Side-chain replacements in a nanobody against a RelE/ParE family toxin

The target is a type II toxin-antitoxin system RelE/ParE family toxin from Xanthomonadaceae.

Target sequence: MKPARWRPLALRDVDEAAAWYGAEGGLALELAFTKALESAVTTLMRNPAAGSSRHAVVLKLPQIRVWPLKRFPYLLFYNERATDIVIWRVLHMQRDIPAWMSAHP

Starting nanobody, numbered sequentially along the chain: QLQLVESGGGLVQPGGSLRLSCEASGSTFSSNDMAWYRQAPGKQRELVAWIFTDGGTVYADSVKGRFTISRDNAKNTVYLQMNSLRPEDTAIYYCAAYDPMAGDLASHWGKGTPVTVSS

Predicted starting complex, target first:
Amino acid sequence: MKPARWRPLALRDVDEAAAWYGAEGGLALELAFTKALESAVTTLMRNPAAGSSRHAVVLKLPQIRVWPLKRFPYLLFYNERATDIVIWRVLHMQRDIPAWMSAHP
Amino acid sequence: QLQLVESGGGLVQPGGSLRLSCEASGSTFSSNDMAWYRQAPGKQRELVAWIFTDGGTVYADSVKGRFTISRDNAKNTVYLQMNSLRPEDTAIYYCAAYDPMAGDLASHWGKGTPVTVSS
């Protein structure tokens, strides 16, 4: 099992998403989101190769993998390193991910 | 594009039951999460229950165990079964539809159905 490290922007992504669900549905919906996120991260810590690498070419990030959250329309972007996994972003599926990510070095 | 019409509200005594229905017109019901919200006089709107497209549910603590949300995608309808009603459940109940794939949450709201719980 590899521990997860969070880039600051990924933590901000999570804070913004959780705050939105909390505003719409209170603590109950907010906790449902954070639980889905924790489950996804636990899965990737146990199996870092589970995420799809098909976005790596379009994003020009050869190490990047993508994992969807259960029930929530969010994608977790991460890479595997020798001793850990690094979580880059947690983005809503309908964001213009290829344009946004490919425009960013 | 989704129009929502609530029904089933009314006056009921404490401990009673009501079943609310929300019928959607439009082509995208099954791709939306559905929710019931309520607003009591002088209070902010609050979530009562949320049902995901896969049938998973979330409830406000105040109604957990007493209320059940369900959906019938063939009839474009979402339901709220309200049991063991209390005076604090008195509110206008609103049906809402959320398209999780829209990028921003696209909210469509019904006009509401009033529920009064009193002796």
């Amino acid at each position: 099992m590899k521990p997860a490290r969070w880039r600051p922007l990924a933590l901000r992504d999570v804070d913004e998403a959780a705050a939105w669900y909390g505003a719409e549905g209170g603590l109950a919906l907010e906790l449902a989101f954070t639980k889905a996120l924790e489950s996804a991260v636990t899965t990737l810590m146990r199996n870092p190769a589970a995420g799809s690498s098909r976005h790596a070419v379009v994003l020009k990030l050869p190490q990047i993998r993508v994992w969807p959250l259960k029930r929530f329309p969010y994608l977790l972007f991460y890479n595997e390193r020798a001793t850990d996994i690094v979580i880059w972003r947690v983005l809503h599926m309908q964001r213009d991910i290829p344009a946004w990510m490919s425009a960013h070095p | 594009q989704l129009q929502l019409v609530e029904s089933g509200g009314g006056l009921v005594q404490p401990g009673g039951s009501l079943r609310l229905s929300c019928e959607a017109s439009g082509s995208t019901f099954s791709s939306n999460d559905m929710a019931w919200y309520r607003q009591a006089p002088g209070k902010q709107r609050e979530l009562v229950a949320w049902i995901f497209t896969d049938g998973g549910t979330v409830y406000a603590d105040s109604v957990k165990g007493r209320f059940t949300i369900s959906r019938d995608n063939a009839k474009n309808t979402v339901y709220l079964q309200m049991n063991s009603l209390r005076p604090e459940d008195t509110a206008i109940y609103y049906c809402a539809a959320y398209d999780p794939m829209a990028g921003d949450l696209a909210s469509h709201w019904g006009k509401g159905t009033p529920v009064t719980v009193s002796s």

All structures and effects on binding described here are computed estimates, and none has been tested by experiment.

The first variant carries Gly56Asp in CDR2 and Gly103Pro in CDR3, and it ranks worse than the starting design, which remains the template, the design on which new variants are built. The binder's Gly56 only grazes target Arg71, and Gly103 grazes target His92 and Gln94. After the replacements, the nanobody cannot be placed reliably on the toxin. Glycine allows backbone shapes that other residues resist, which may matter at either site.

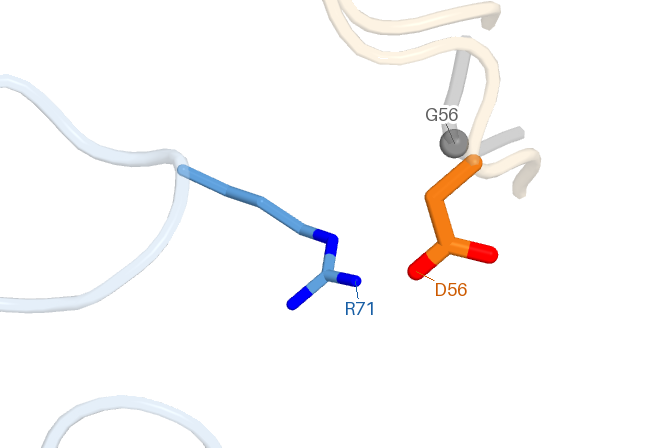
Gly56Asp near target Arg71, with the old residue in gray, the new side chain in orange and the target in blue. Only one of the repeated predictions is pictured each time, with dashes for its possible hydrogen bonds; a bond that most other predictions lack is treated as absent in the text.

Val58Glu, in CDR2, is predicted to bind worse than the template. Valine rests against Ala28 on a target helix, whereas the glutamate variant has no dependable binding position. A likely reason is that alanine's methyl group offers nothing to offset the cost of partly burying a charge.

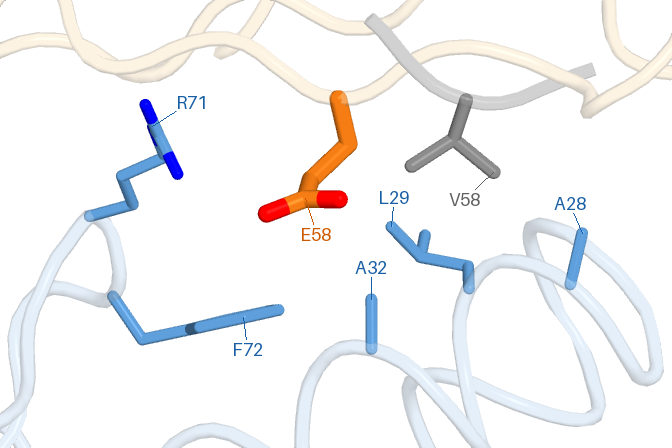
Val58Glu with target Ala28, Leu29, Ala32, Arg71 and Phe72.

The CDR2 pair Asp54Gly and Tyr59Phe is disfavored by the calculation. The binder's Asp54 lies against target Arg71 and forms a salt bridge with it, while Tyr59 only brushes target Ala28. The variant's placement is uncertain. Glycine cannot supply the salt bridge, which is a plausible cause, although the missing tyrosine hydroxyl may also count.

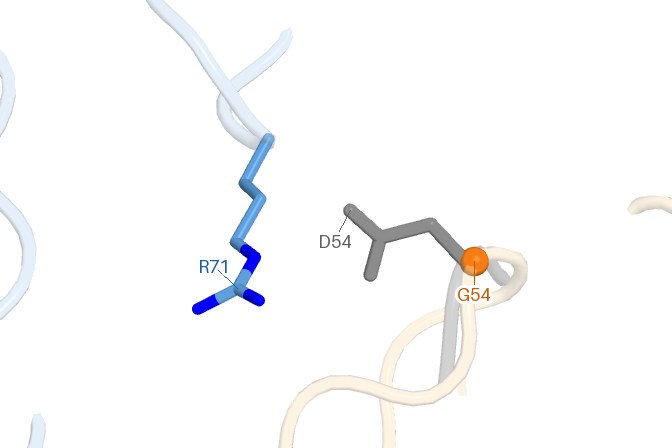
Asp54Gly beside target Arg71, with the variant overlaid on the template's pose.

With Gly103Ser alone, the design ranks about the same, and the template is kept. Glycine's faint contact with target His92 and Gln94 gives way to an equally faint one with target Arg95, and the binder's framework Tyr37 settles against target Glu24. Position 103 therefore seems not to require glycine.

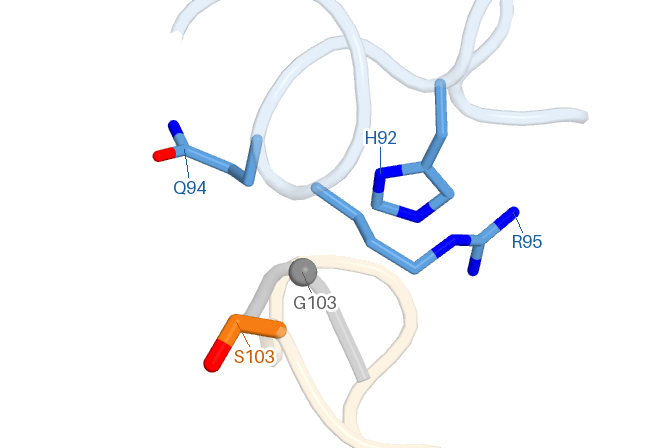
Gly103Ser with target His92, Gln94 and Arg95.

Combining Asp33Asn in CDR1 with Gly103Arg gives a variant that outperforms the template in silico. Binder residue 33 has no consistent target contact in either form, but Arg103 lies against target Arg95, a firmer contact than glycine makes. Two arginines can stack despite their like charges, so the added contact may help, though the two replacements cannot be judged separately. Both enter the new template.

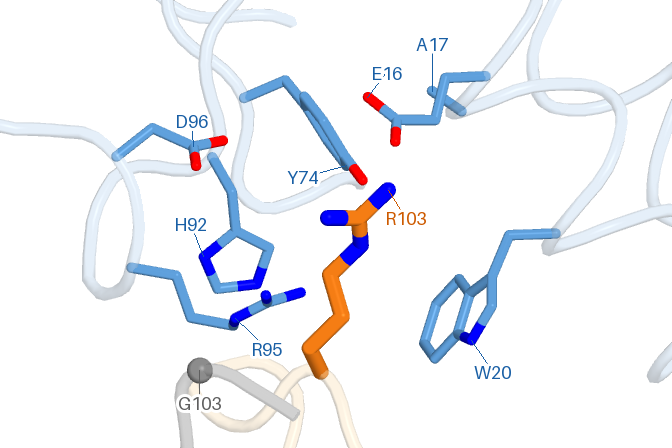
Gly103Arg among target residues including Trp20, His92 and Arg95, with the previous binder overlaid on the new pose.

Trp50Ile together with Phe52Ile, both in CDR2, ranks far worse. In the template, Trp50 covers target Leu29, and Phe52 sits against target Arg71 and Phe72. With the isoleucines, no reliable complex emerges. Isoleucine is hydrophobic but smaller and branched, which suggests that this patch needs the broad face of at least one of the rings.

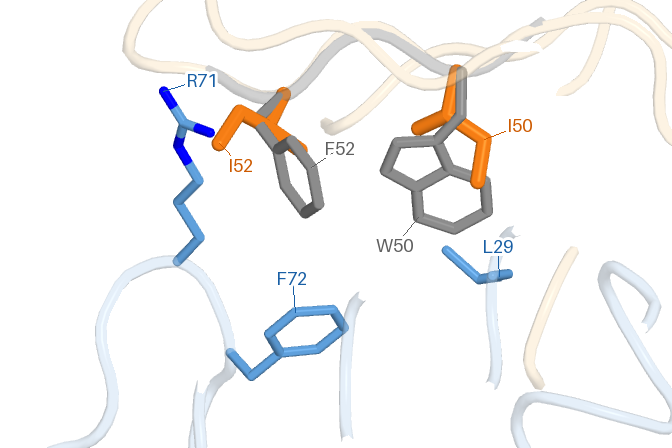
Trp50Ile and Phe52Ile with target Leu29, Arg71 and Phe72, the variant superimposed on the template's pose.

A variant with Asp54Leu and the CDR3 replacement Leu105Met is predicted to bind much worse. The binder's Asp54 pairs with target Arg71, and Leu105 leans on target Trp20; where the new side chains would sit is unclear. Methionine is a fairly mild substitute for leucine, so suspicion falls on the lost salt bridge, as with Asp54Gly, but neither variant isolates it.

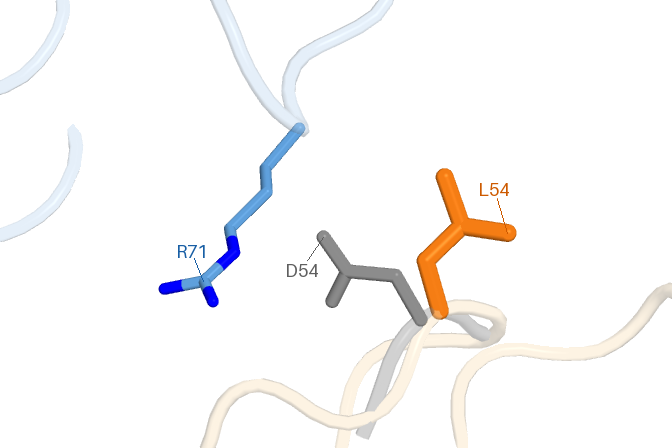
Asp54Leu beside target Arg71, with the variant overlaid on the template's pose.

Phe52Tyr with Pro100Gln, in CDR3, is strongly disfavored by the calculation. The template's Phe52 contacts target Arg71 and Phe72, while its Pro100 only skims target Pro73 and His92. The variant finds no well-defined position. The added hydroxyl may fit poorly, or losing proline's rigid ring may loosen CDR3.

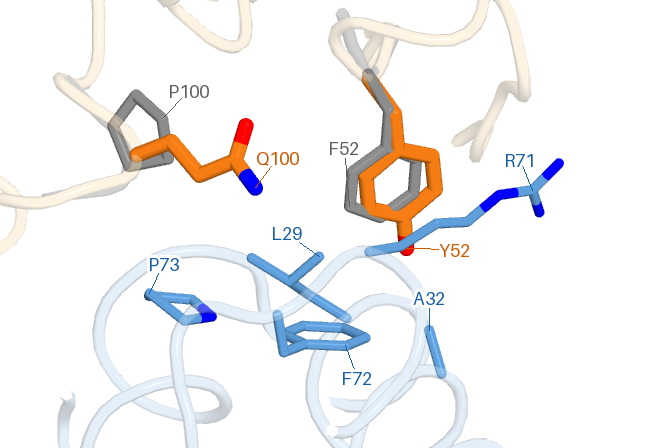
Phe52Tyr and Pro100Gln with target Leu29, Ala32, Arg71, Phe72 and Pro73.

The next variant has Leu105Arg and Ser107Pro in CDR3, and it ranks far better. Where leucine meets only target Trp20, Arg105 reaches target Trp20, His92 and Arg95 and forms a hydrogen bond with target Tyr74. Arginine's long chain and flat, hydrogen-bonding tip appear to suit this aromatic and polar site, even with the positive charge of Arg95 close by. Pro107 lightly touches target Glu24, whereas serine has no steady partner, and it may also stiffen the loop. The binder's Tyr98 now rests against Glu24 too. The gain belongs to the pair, and both are carried forward.

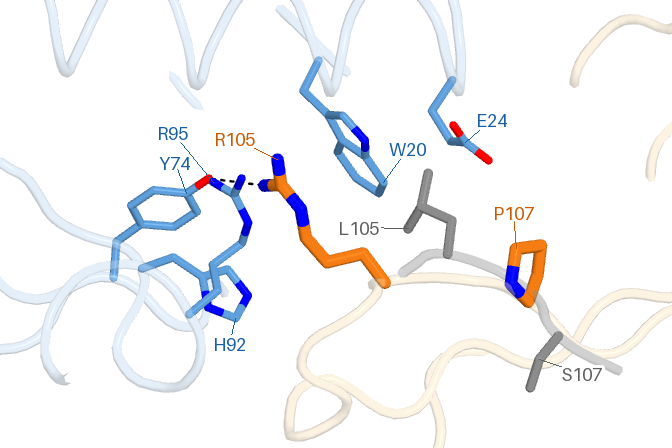
Leu105Arg and Ser107Pro with target Trp20, Glu24, Tyr74, His92 and Arg95, the previous binder overlaid on the new pose.

Trp50Leu plus Arg103Trp underperforms this new template in silico. The binder's Trp50 contacts target Leu29, and Arg103 by now lies along target Gln94 and hydrogen-bonds to its backbone. Neither Leu50 nor Trp103 keeps a lasting hold on the target, so either loss could account for the decline.

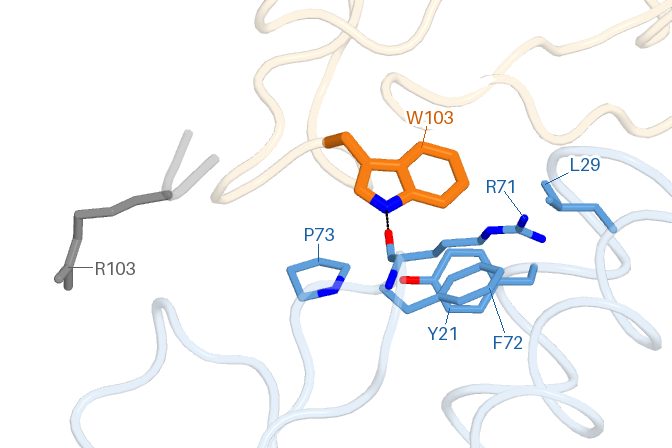
Arg103Trp with target Tyr21, Leu29, Arg71, Phe72 and Pro73, the template overlaid on the variant's pose.

With Tyr98Arg and Met101Gly, both in CDR3, the nanobody is predicted to bind far worse. Tyr98 both lies against target Glu24 and hydrogen-bonds to it, and Arg98 trades this for a salt bridge. Met101 spans target Met93 and Gln94, whereas Gly101 hardly reaches target His92 and Gln94. The binder also shifts, so that its Arg103 leaves Gln94 and its Arg105 leaves target Trp20. A new salt bridge evidently need not repay contacts lost across a loop.

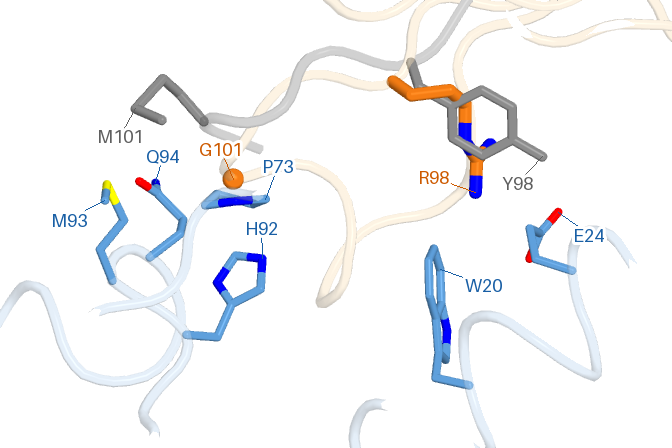
Tyr98Arg and Met101Gly with target Trp20, Glu24, Pro73, His92, Met93 and Gln94.

The single replacement Arg103Thr is favored by the calculation and joins the template. Threonine stays against target Gln94 but gives up the backbone hydrogen bond. Elsewhere, the binder's Asn33 gains a hydrogen bond to the backbone of target Arg71, and Arg105 gains a salt bridge with target Glu16. A compact, neutral residue may let the rest of the interface settle, and it removes a positive charge from the neighborhood of target Arg95.

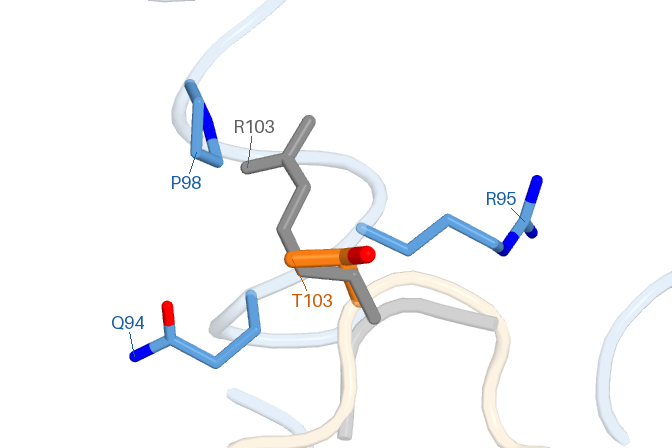
Arg103Thr with target Gln94, Arg95 and Pro98.

Thr103Trp and Arg105Asp together rank far worse. The template's Thr103 touches target Gln94, and its Arg105 engages target Glu16, Trp20, Tyr74, His92 and Arg95. The variant yields no trustworthy arrangement. Aspartate is probably too short for that site and could repel Glu16, while tryptophan may be too bulky at 103.

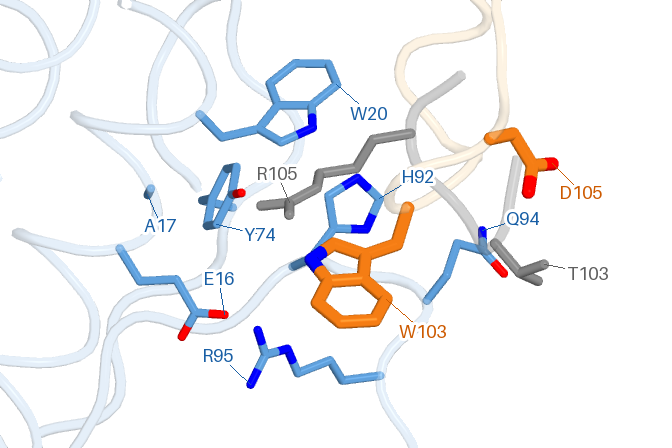
Thr103Trp and Arg105Asp among target residues including Glu16, Trp20, Tyr74, Gln94 and Arg95.

A variant bearing Asn33Tyr and Arg105Leu underperforms by a wide margin in silico. The binder's Asn33 hydrogen-bonds to the backbone of target Arg71, a link the much larger tyrosine may not reproduce. Leucine can form neither arginine's salt bridge to target Glu16 nor its hydrogen bond to target Tyr74. Both explanations are inferred from the template, since the variant's own contacts are uncertain.

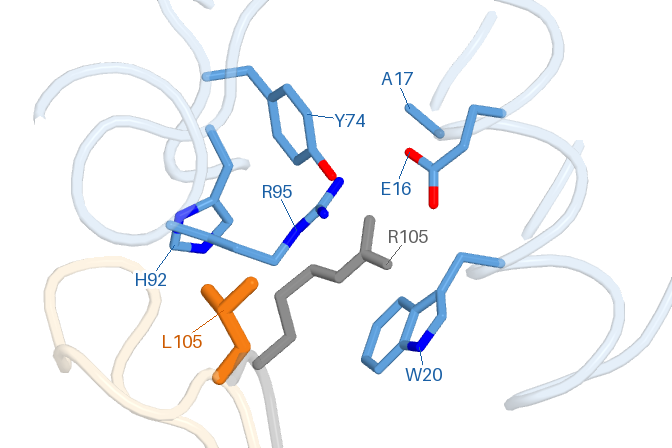
Arg105Leu near target Glu16, Trp20, Tyr74, His92 and Arg95, with the variant overlaid on the template's pose.

Tyr98Lys with Arg105Val is heavily disfavored by the calculation. Lysine could in principle pair with target Glu24, but it lacks the ring that Tyr98 lays against that residue. Valine has neither the reach nor the charge that Arg105 brings to target Glu16. How this variant would sit on the toxin is unresolved, and either replacement may be responsible.

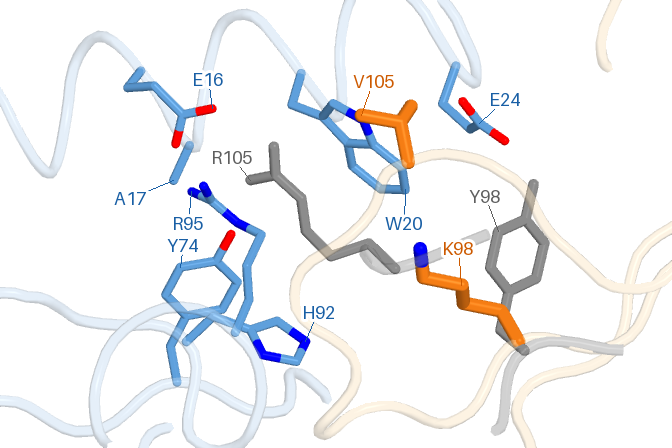
Tyr98Lys and Arg105Val near target Glu16, Trp20, Glu24 and Tyr74, the variant superimposed on the template's pose.

Phe52Trp and Val58Phe give a design predicted to bind much worse. Trp52 retains the contacts with target Arg71 and Phe72, and Phe58 extends beyond valine's partner, target Ala28, to Leu29 and Ala32. However, the binder's Asn33 loses its hydrogen bond to Arg71, and Asp54 no longer lies snugly against that residue. The larger rings seem to add local contact at their neighbors' expense.

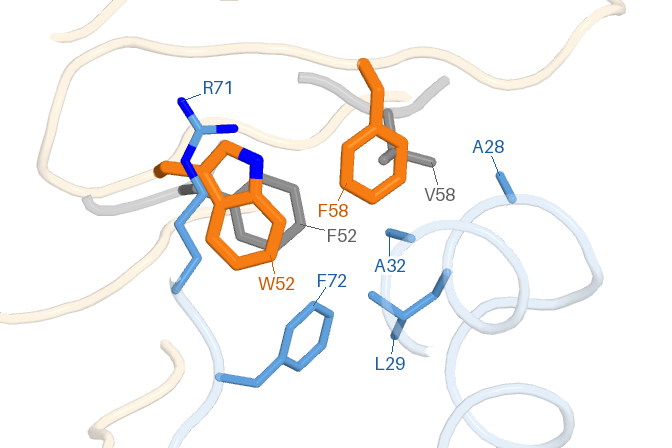
Phe52Trp and Val58Phe with target Ala28, Leu29, Ala32, Arg71 and Phe72.

Met101Tyr ranks level with the template, so methionine stays. Both side chains rest on target Gln94, suggesting that this position accepts more than one large residue.

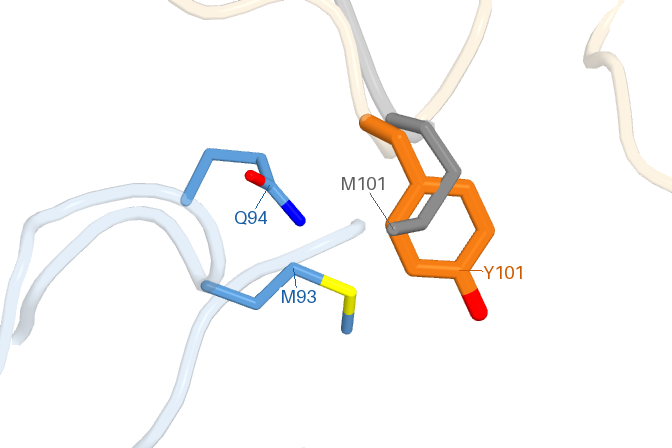
Met101Tyr with target Met93 and Gln94.

The best design overall carries Asp33Asn, Gly103Thr, Leu105Arg and Ser107Pro. It ranks far better than the starting nanobody, and its interface is modeled with confidence.

Final sequence: QLQLVESGGGLVQPGGSLRLSCEASGSTFSSNNMAWYRQAPGKQRELVAWIFTDGGTVYADSVKGRFTISRDNAKNTVYLQMNSLRPEDTAIYYCAAYDPMATDRAPHWGKGTPVTVSS

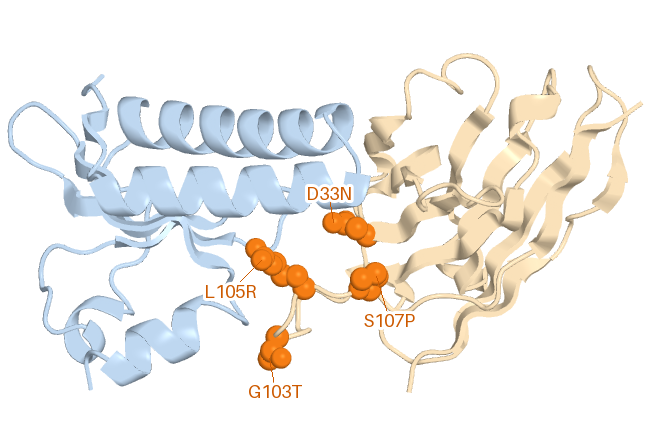
The whole final complex, with the target in pale blue, the binder in pale orange and the side chains that differ from the start as orange spheres.

Against this toxin, the predictions favor a CDR3 with arginine at 105, where one long, positive side chain can pair with target Glu16, hydrogen-bond to Tyr74 and lie against Trp20, His92 and Arg95. Every variant that removes it ranks far worse, though each also has a second replacement. Around it, they favor Tyr98 against target Glu24, Pro100 against target Pro73, and methionine or tyrosine at 101 against target Gln94. At 103, compact threonine is preferred to arginine, while variants with tryptophan or proline there fare poorly. Pro107 accompanies the large gain, but its own share is unknown.

In CDR2, the predictions favor Trp50 on target Leu29, Phe52 on target Arg71 and Phe72, a negative Asp54 paired with Arg71, and a small, nonpolar Val58 on target Ala28. The binder's Asn33 and Tyr37 add hydrogen bonds to the target backbone at Arg71 and Glu24, respectively, and its Leu47 covers target Gly25. The calculations argue against a negative charge at 58, against shrinking the aromatic pair at 50 and 52, and against enlarging 52 and 58 together. They also disfavor combinations that remove the charge at 54, the ring at 98, the proline at 100 or the side chain at 101.